Side-chain replacements in a minibinder against a protein adenylyltransferase

Target sequence: MLSELFKTQERLNILHEVFLRDEIRVTEISKDTNTSKGLVSRFLKEMEKEGLLERKGLKYYNKNTPLVKAIKVMLNLNILKWEEISPSWAQSAALYGSWASGTNTDESDIDIWIKTDKAPSTHELNQLYSKLSSRTSSDVHILILTPEKLDDIKLNDPPFYNSLMKTSLVIEGEPV

Starting binder sequence: MIEERKKKAEELLEKFEKKAEKNKKENDAYEILYRFVQIALSANKERMIEYAEYVLEDYLKNQ

Predicted complex (target, then binder):
């Protein structure tokens, strides 16, 4: 199944648009991916048959099953391709929030933390934001985790610290 | 239990890498799946290891 879902660039483009939306229409997907309505219609029917989408009249809806969430994470990691943009000052990095759990929508921010001994300069951080903006139109929130920042979060916001420890998807290096 | 699932997934990963090496020219689905599996196995979380197993089994079944 998965190899067939990701088989062509056209299918990947459709998947990216489909999984960012609550409500999915063939005509809108066709327009936004510059792909024929016939191809889109057949692919969405295939996705429904595989249990990824539910059809109600002319509309499709994401089923939000554990498998759909996993596929969304696969697509999210494929958008980022962190290994291609990872800055030299990052010791480790992770997704957290909805992109890490596969629950993101087109309105979701991308939440990334980066662990480092020394905070990057404003220039270094802006270079990373520039690279990220070329890969996604979603807003990116970068949390820089120096030892001092980690200590501050642990002391002054333990629920958030615990959430990071439990929910982060490490994309480079070691966990926090 | 996590250790047992991780060992099973790593055995599947070896088979996946072997088959993918034979299909060196596909960089469509393979790259997406491989990136996910590597990250999922490093997560050391049972849910992520379960997804990695599913991905590897699905690939090997269809290749």
């Amino acid at each position: 199944m998965l190899s067939e879902l990701f088989k062509t660039q056209e299918r990947l483009n459709i998947l990216h648009e489909v999984f960012l939306r609550d409500e999915i229409r063939v005509t809108e997907i066709s327009k936004d991916t510059n792909t024929s309505k016939g191809l889109v219609s057949r692919f969405l029917k295939e996705m429904e048959k595989e249990g990824l989408l539910e059809r109600k009249g002319l509309k499709y809806y994401n089923k939000n099953t554990p498998l759909v969430k996993a596929i969304k994470v696969m697509l999210n990691l494929n958008i980022l391709k962190w290994e291609e943009i990872s800055p030299s000052w990052a010791q480790s990095a992770a997704l957290y929030g909805s992109w890490a759990s596969g629950t993101n929508t087109d309105e979701s921010d991308i939440d990334i933390w980066i662990k480092t001994d020394k905070a990057p300069s404003t220039h270094e951080l802006n270079q990373l934001y520039s690279k990220l903006s070329s890969r996604t139109s979603s807003d990116v929130h970068i949390l820089i985790l120096t030892p001092e920042k980690l200590d501050d979060i642990k002391l002054n916001d333990p629920p958030f610290y615990n959430s990071l420890m439990k929910t982060s998807l490490v994309i480079e290096g070691e966990p926090v | 239990m996590i250790e047992e699932r991780k060992k099973k997934a790593e055995e599947l990963l070896e088979k996946f890498e072997k088959k993918a090496e034979k299909n060196k020219k596909e960089n469509d689905a393979y790259e997406i799946l491989y990136r996910f599996v590597q990250i999922a196995l490093s997560a050391n979380k049972e849910r992520m290891i379960e997804y990695a197993e599913y991905v590897l089994e699905d690939y090997l079944k269809n290749q």

The target was a protein adenylyltransferase from Methanobacteriales, possibly a single domain of it, and the binder was a 63-residue helical minibinder. All structures and effects described here were computed, and none was measured.

The site was largely hydrophobic. The binder's second helix lay against target L2, F6, L12, V73, M74, L77, L169 and I171, with polar N78, K81 and E83 alongside. Its third helix met target M1, L2, L67 and A70. Each variant was compared with the reference, the best design up to that point, initially the starting binder.

1. The replacement was A to G at position 29, in the binder's second helix. Neither variant nor reference was predicted to be the better binder, so the reference stood. A29 had rested against target S3 and F6, whereas glycine only grazed F6. Binder L33 picked up S3, which may have offset the missing methyl group.

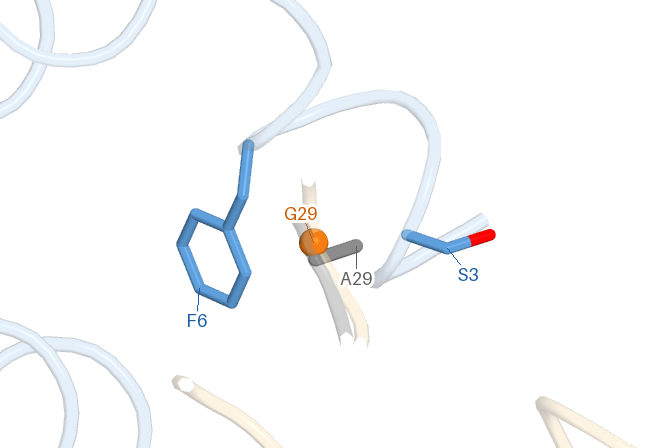
A to G at position 29 beside target S3 and F6, with the old side chain gray, the new one orange and target residues blue, as in all close-ups. Throughout, dashed lines are the polar contacts of just the one model drawn; a bond that most other predictions lack is treated as absent in the text.

2. Position 36, in the same helix, was changed from F to M. The variant was predicted to bind far worse and was discarded. F36 had packed against target V73 and M74, but with methionine no reliable complex was obtained. A slender, flexible chain probably could not fill this hydrophobic patch as a rigid ring did.

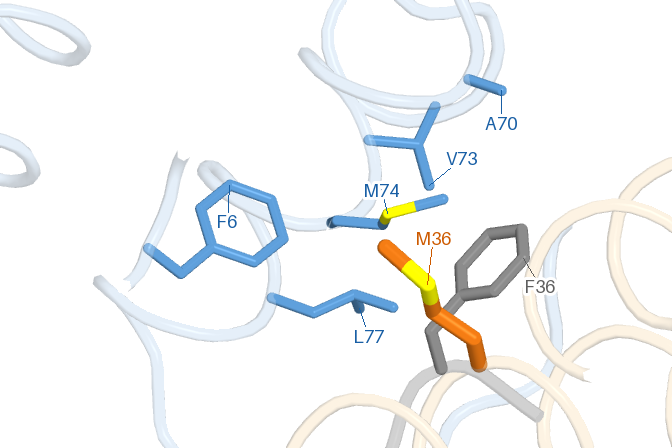
F to M at position 36, laid onto the reference pose, with target F6, A70, V73, M74 and L77.

3. Next came I to L at position 32, also in the second helix. The prediction was a loss of binding, and I32 stayed. Isoleucine had contacted target F6, L12, M74 and N78; leucine kept all but L12. The isomers branch at different carbons, and that difference in shape may have mattered in this setting.

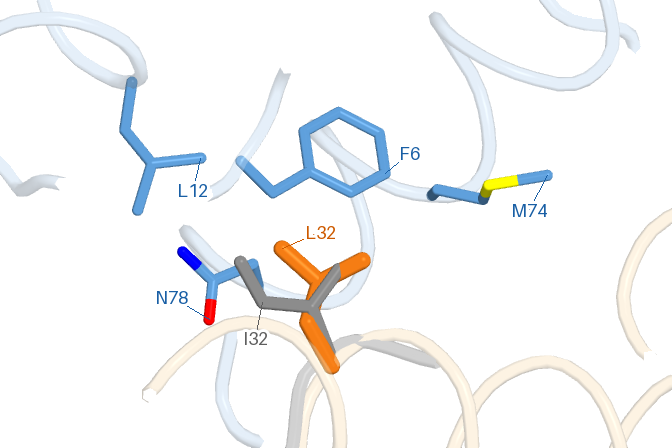
I to L at position 32, with target F6, L12, M74 and N78.

4. This variant carried A to L at position 29. Neither it nor the reference emerged as the better predicted binder, and alanine was retained. Leucine kept target S3 and F6 and reached L2, while binder L33 exchanged L2 for M74. Together with the glycine result, this suggested that position 29 tolerated a range of sizes.

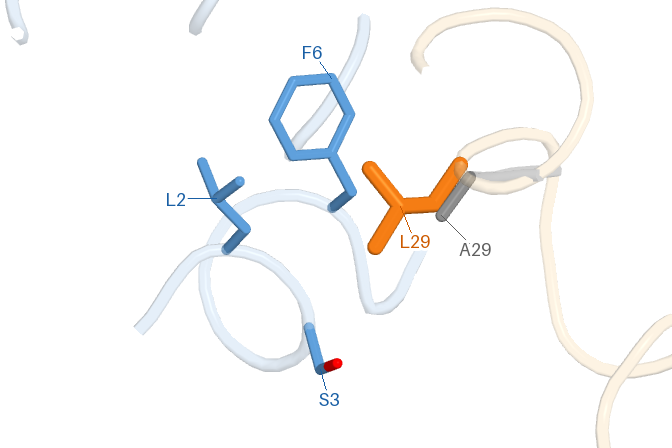
A to L at position 29, with target L2, S3 and F6.

5. Position 36 was changed from F to W. The modelled interface bound far worse, and the variant was dropped. No dependable pose remained to compare with the packing of F36 on target V73 and M74. Since both methionine and a larger aromatic ring fared badly, the patch appeared to favor the particular size and shape of phenylalanine.

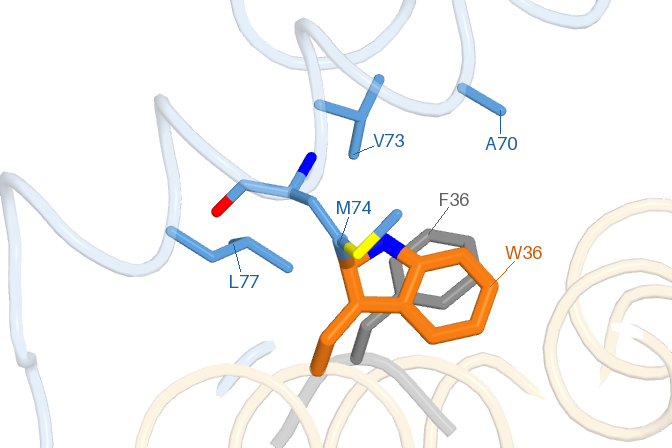
F to W at position 36, with target A70, V73, M74 and L77.

6. The second helix received L to R at position 33 and R to H at position 35. The predicted result was a large loss, and neither was kept. L33 had packed on target L2 and F6. R35 had lain against target L77 and K81, hydrogen-bonded to N78 and formed a salt bridge with E83. The variant could not be placed reliably. A charge among hydrophobic residues was a plausible cause, but its effect could not be separated from that of the histidine.

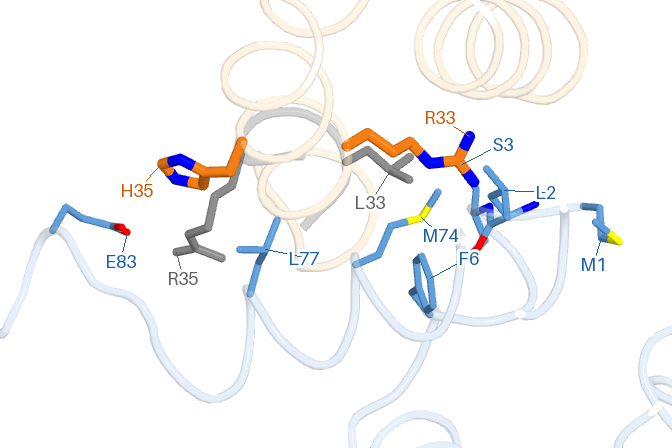
L to R at position 33 and R to H at position 35, laid onto the reference pose, with target residues including L2, F6, L77 and E83.

7. In the third helix, Y was replaced by E at position 54. Of the two designs, the reference was the better predicted binder and remained in place. Tyrosine had covered target L2 and L67, whereas glutamate made no lasting contact. A carboxylate favors water, and these leucines probably needed a nonpolar partner.

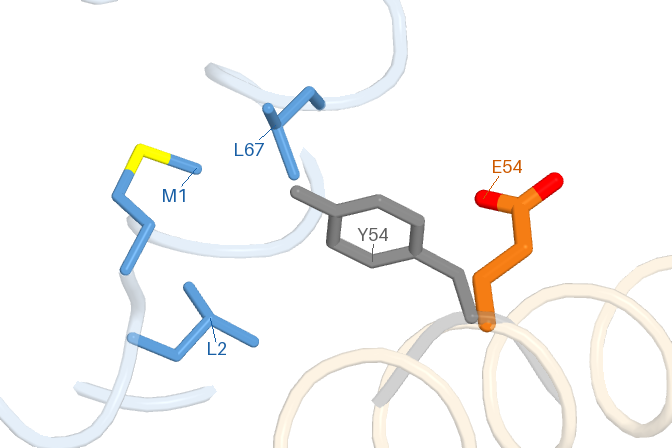
Y to E at position 54, with target M1, L2 and L67.

8. This variant combined I to L at position 39, in the second helix, with V to Q at position 55, in the third. It was predicted to bind far worse and was set aside. I39 had packed on target L77, L169 and I171, and V55 on L2; the variant had no trustworthy pose. A polar amide may have suited the surface at L2 poorly, though neither replacement was isolated.

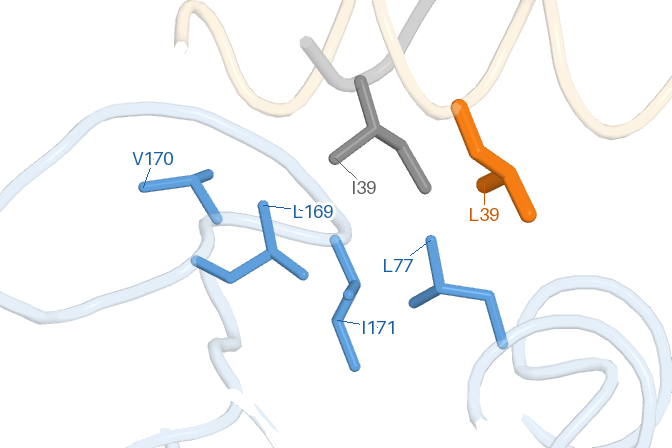
I to L at position 39, with target L77, L169, V170 and I171.

9. The binder's last residue was changed, Q to Y at position 63. Predicted binding was essentially unchanged, and the reference stood. Glutamine had only brushed target S3, while tyrosine packed against it and formed a hydrogen bond. Contacts made by an exposed, probably mobile chain end seemed to add little.

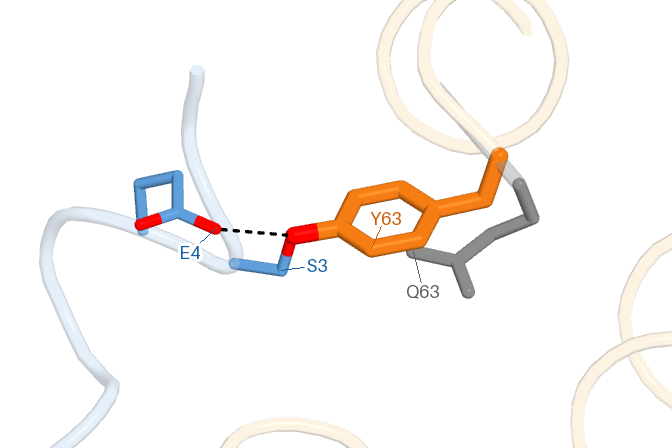
Q to Y at position 63, with target S3 and E4.

10. The replacements were K to S at position 45, in the loop between the second and third helices, and D to Q at position 58, in the third helix. The reference was by far the better predicted binder and was kept. K45 had hydrogen-bonded to the backbone of target K166 and S168, and D58 to that of M1 and L2. Serine made no persistent contact, and glutamine lay against target L67 instead. Losing polar anchors at both ends of the interface together may explain the size of the loss.

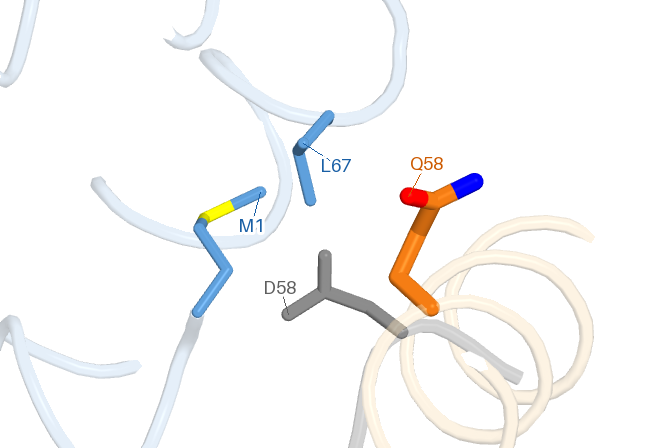
D to Q at position 58, with the old binder laid onto the new pose, beside target M1 and L67.

11. Early in the third helix, M was replaced by H at position 48. The variant was predicted to bind better and became the reference. Methionine had scarcely reached target L169; histidine packed against it and hydrogen-bonded to the backbone of target A100. A ring with polar nitrogens evidently suited a spot where a hydrophobic side chain lay near exposed backbone. The binder also shifted, bringing its L33 onto target M74 and its F36 onto L77, so the benefit may not have been purely local.

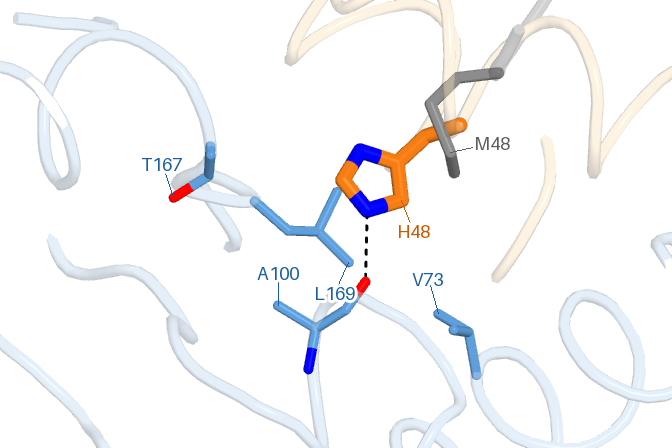
M to H at position 48, with target V73, A100, T167 and L169.

12. This variant carried L to I at position 33 and Y to I at position 54. The prediction was a gain, and both were carried forward. I33 lay on target M74, as leucine had. In the shifted pose Y54 had contacted target P66, and I54 reached L67 as well, while binder V55 gained M74. Closer nonpolar packing was a likely explanation, consistent with the earlier glutamate result at position 54, but the credit belonged to the pair.

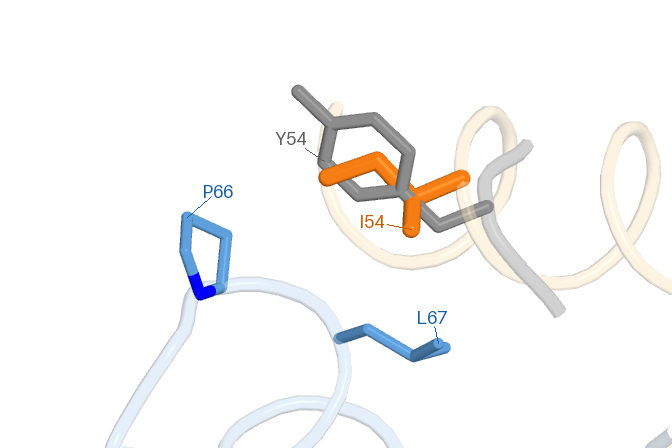
Y to I at position 54, with target P66 and L67.

13. In the third helix, R was replaced by N at position 47. Neither design was predicted to bind better than the other, so arginine stayed. It had rested on target S101, and the shorter asparagine had no stable contact. This peripheral packing appeared to be dispensable.

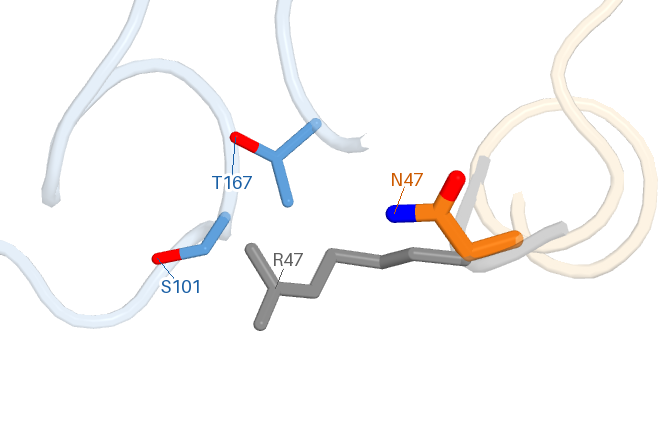
R to N at position 47, with target S101 and T167.

14. The replacements were R to E at position 35 and D to Q at position 58. The modelled interface bound about as well as before, and the variant was not adopted. Glutamate lost the arginine's packing, its hydrogen bond to target N78 and its salt bridge, and placed a like charge near target E83. Glutamine lost the hydrogen bond to the backbone of target L2, but still packed on M1 and L2 and added L67. The contacts did not explain why this cost so little.

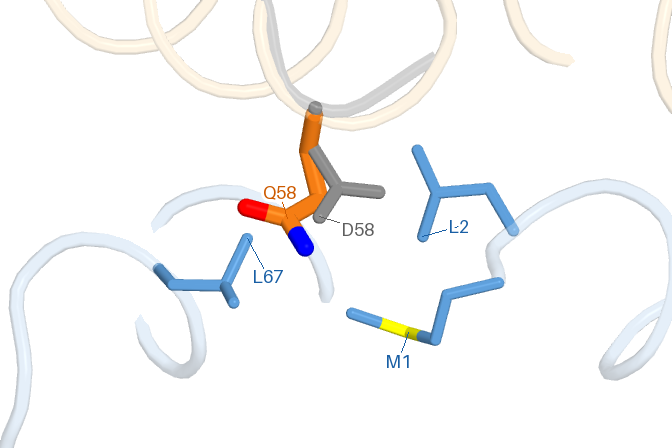
D to Q at position 58, with target M1, L2 and L67.

15. This variant joined N to L at position 27, just before the second helix, with A to M at position 43, at its far end. The predicted effect was a loss, and both were discarded. N27 had been in faint contact with target S3, and leucine found no regular partner. A43 had packed on target L169 and V170; methionine kept V170 but extended toward E174 and P175, while binder K45 lost its packing on K166. The longer side chain may have disturbed this end of the interface, although position 27 could also have been responsible.

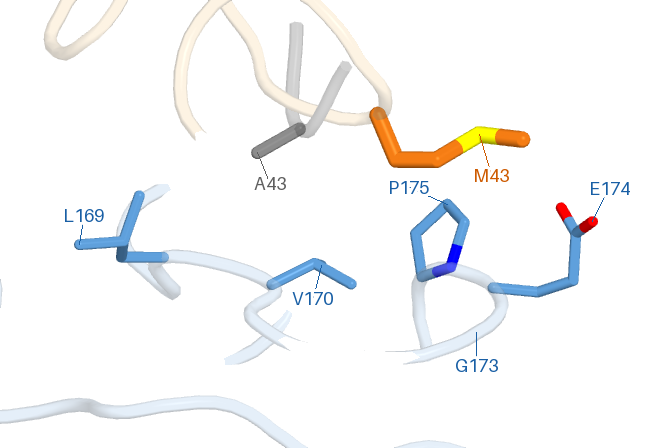
A to M at position 43, with target L169, V170, G173, E174 and P175.

16. I to L at position 32 was tested on the current reference. Neither design was the better predicted binder, and I32 remained. As in variant 3, leucine kept target F6, M74 and N78 and lost L12. The same local change now carried no clear penalty, so the value of the L12 contact apparently depended on the rest of the interface.

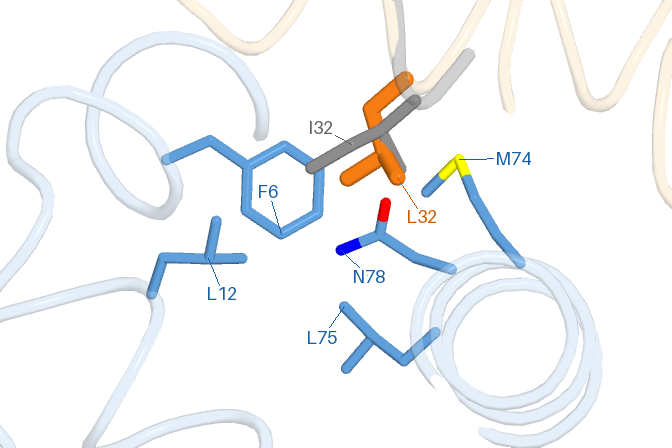
I to L at position 32, with target F6, L12, M74, L75 and N78.

17. I to L at position 39 was paired with K to S at position 45. The variant was predicted to bind about equally well, leaving the reference unchanged. Leucine kept target L77 and I171 but lost L169. Serine hydrogen-bonded to the backbone of target K166, where lysine had bonded to that of S168. Both replacements had appeared in earlier large losses, which therefore probably depended on the accompanying replacement or the older background.

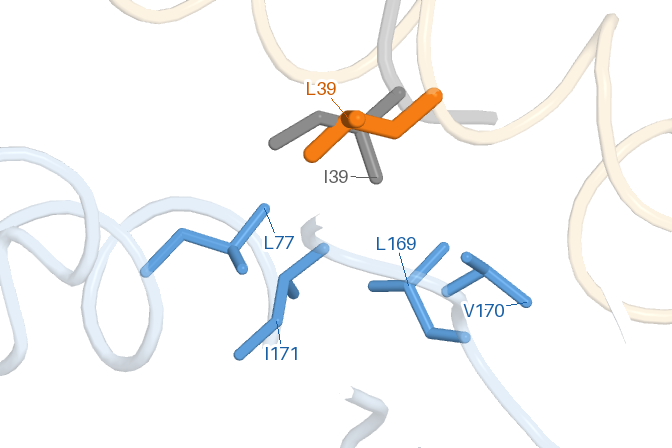
I to L at position 39, with target L77, L169, V170 and I171.

18. A to G at position 29 was tested on the current reference. Again no change in binding was predicted, and alanine stayed. Its packing on target F6 dwindled to a light touch with glycine, further evidence that this side chain contributed little.

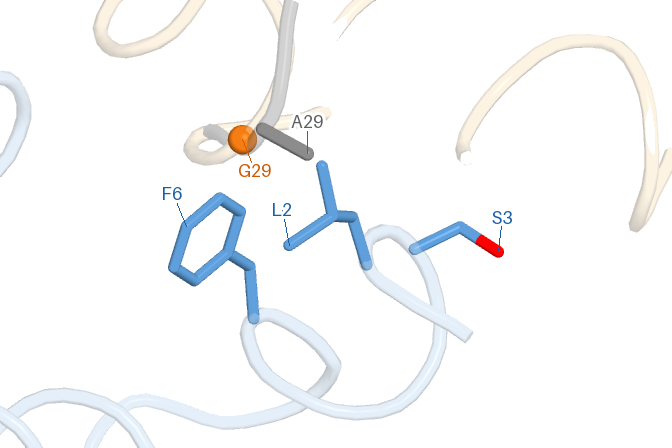
A to G at position 29, with target L2, S3 and F6.

19. The second helix received I to V at position 39 and A to V at position 40. The variant was the better predicted binder and became the reference. V39 kept the isoleucine's contacts with target L77, L169 and I171, and V40, like alanine, only skimmed L169. Farther away, binder N27 gained packing on target T8, and binder D28 hydrogen-bonded to Q9. Redistributing bulk may have let the helix settle differently, but neither valine was tested alone.

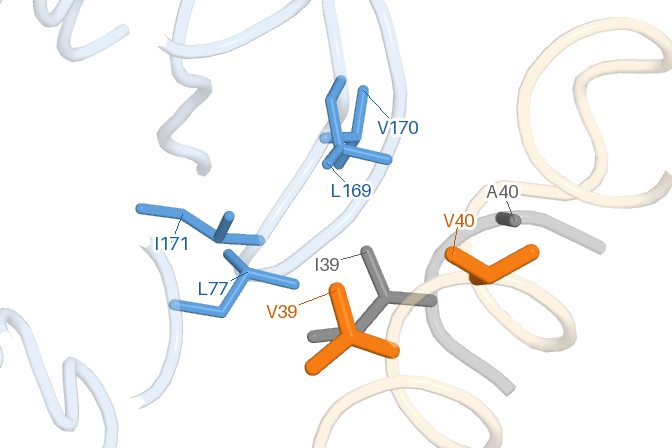
I to V at position 39 and A to V at position 40, with target L77, L169, V170 and I171.

Variant 19 was the best design overall. It differed from the start by I33, V39, V40, H48 and I54, was predicted to bind far better, and had a confidently modelled interface.

Final binder sequence: MIEERKKKAEELLEKFEKKAEKNKKENDAYEIIYRFVQVVLSANKERHIEYAEIVLEDYLKNQ

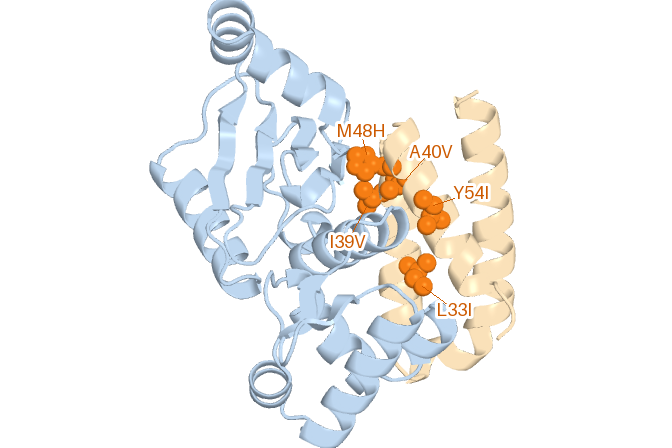
The final complex, with the target pale blue, the binder pale orange and the side chains that differ from the start as orange spheres.

The predictions favored a closely fitted hydrophobic core on the binder. Position 36 needed phenylalanine against target V73 and M74. Around it, branched nonpolar side chains suited position 32 (target L12 and M74), 33 (F6 and M74), 39 (L77, L169 and I171), 54 (L67) and 55 (L2, A70 and M74). The valines at 39 and 40 were supported only as a pair, as were the isoleucines at 33 and 54.

At the rim, the predictions favored histidine at binder position 48, which combined packing on target L169 with a hydrogen bond to the A100 backbone and gave the only gain traced to a single replacement. Binder N27, D28, R35, K45 and D58 also made polar contacts in the final complex, though none was shown to be essential by itself. Positions 29, 47 and 63 tolerated the replacements tried.

The predictions argued against methionine or tryptophan at 36 and glutamate at 54. Less certainly, because they came from paired replacements, they disfavored charged or polar side chains at 33 and 55, a long side chain at 43, and losing the backbone hydrogen bonds of 45 and 58 together.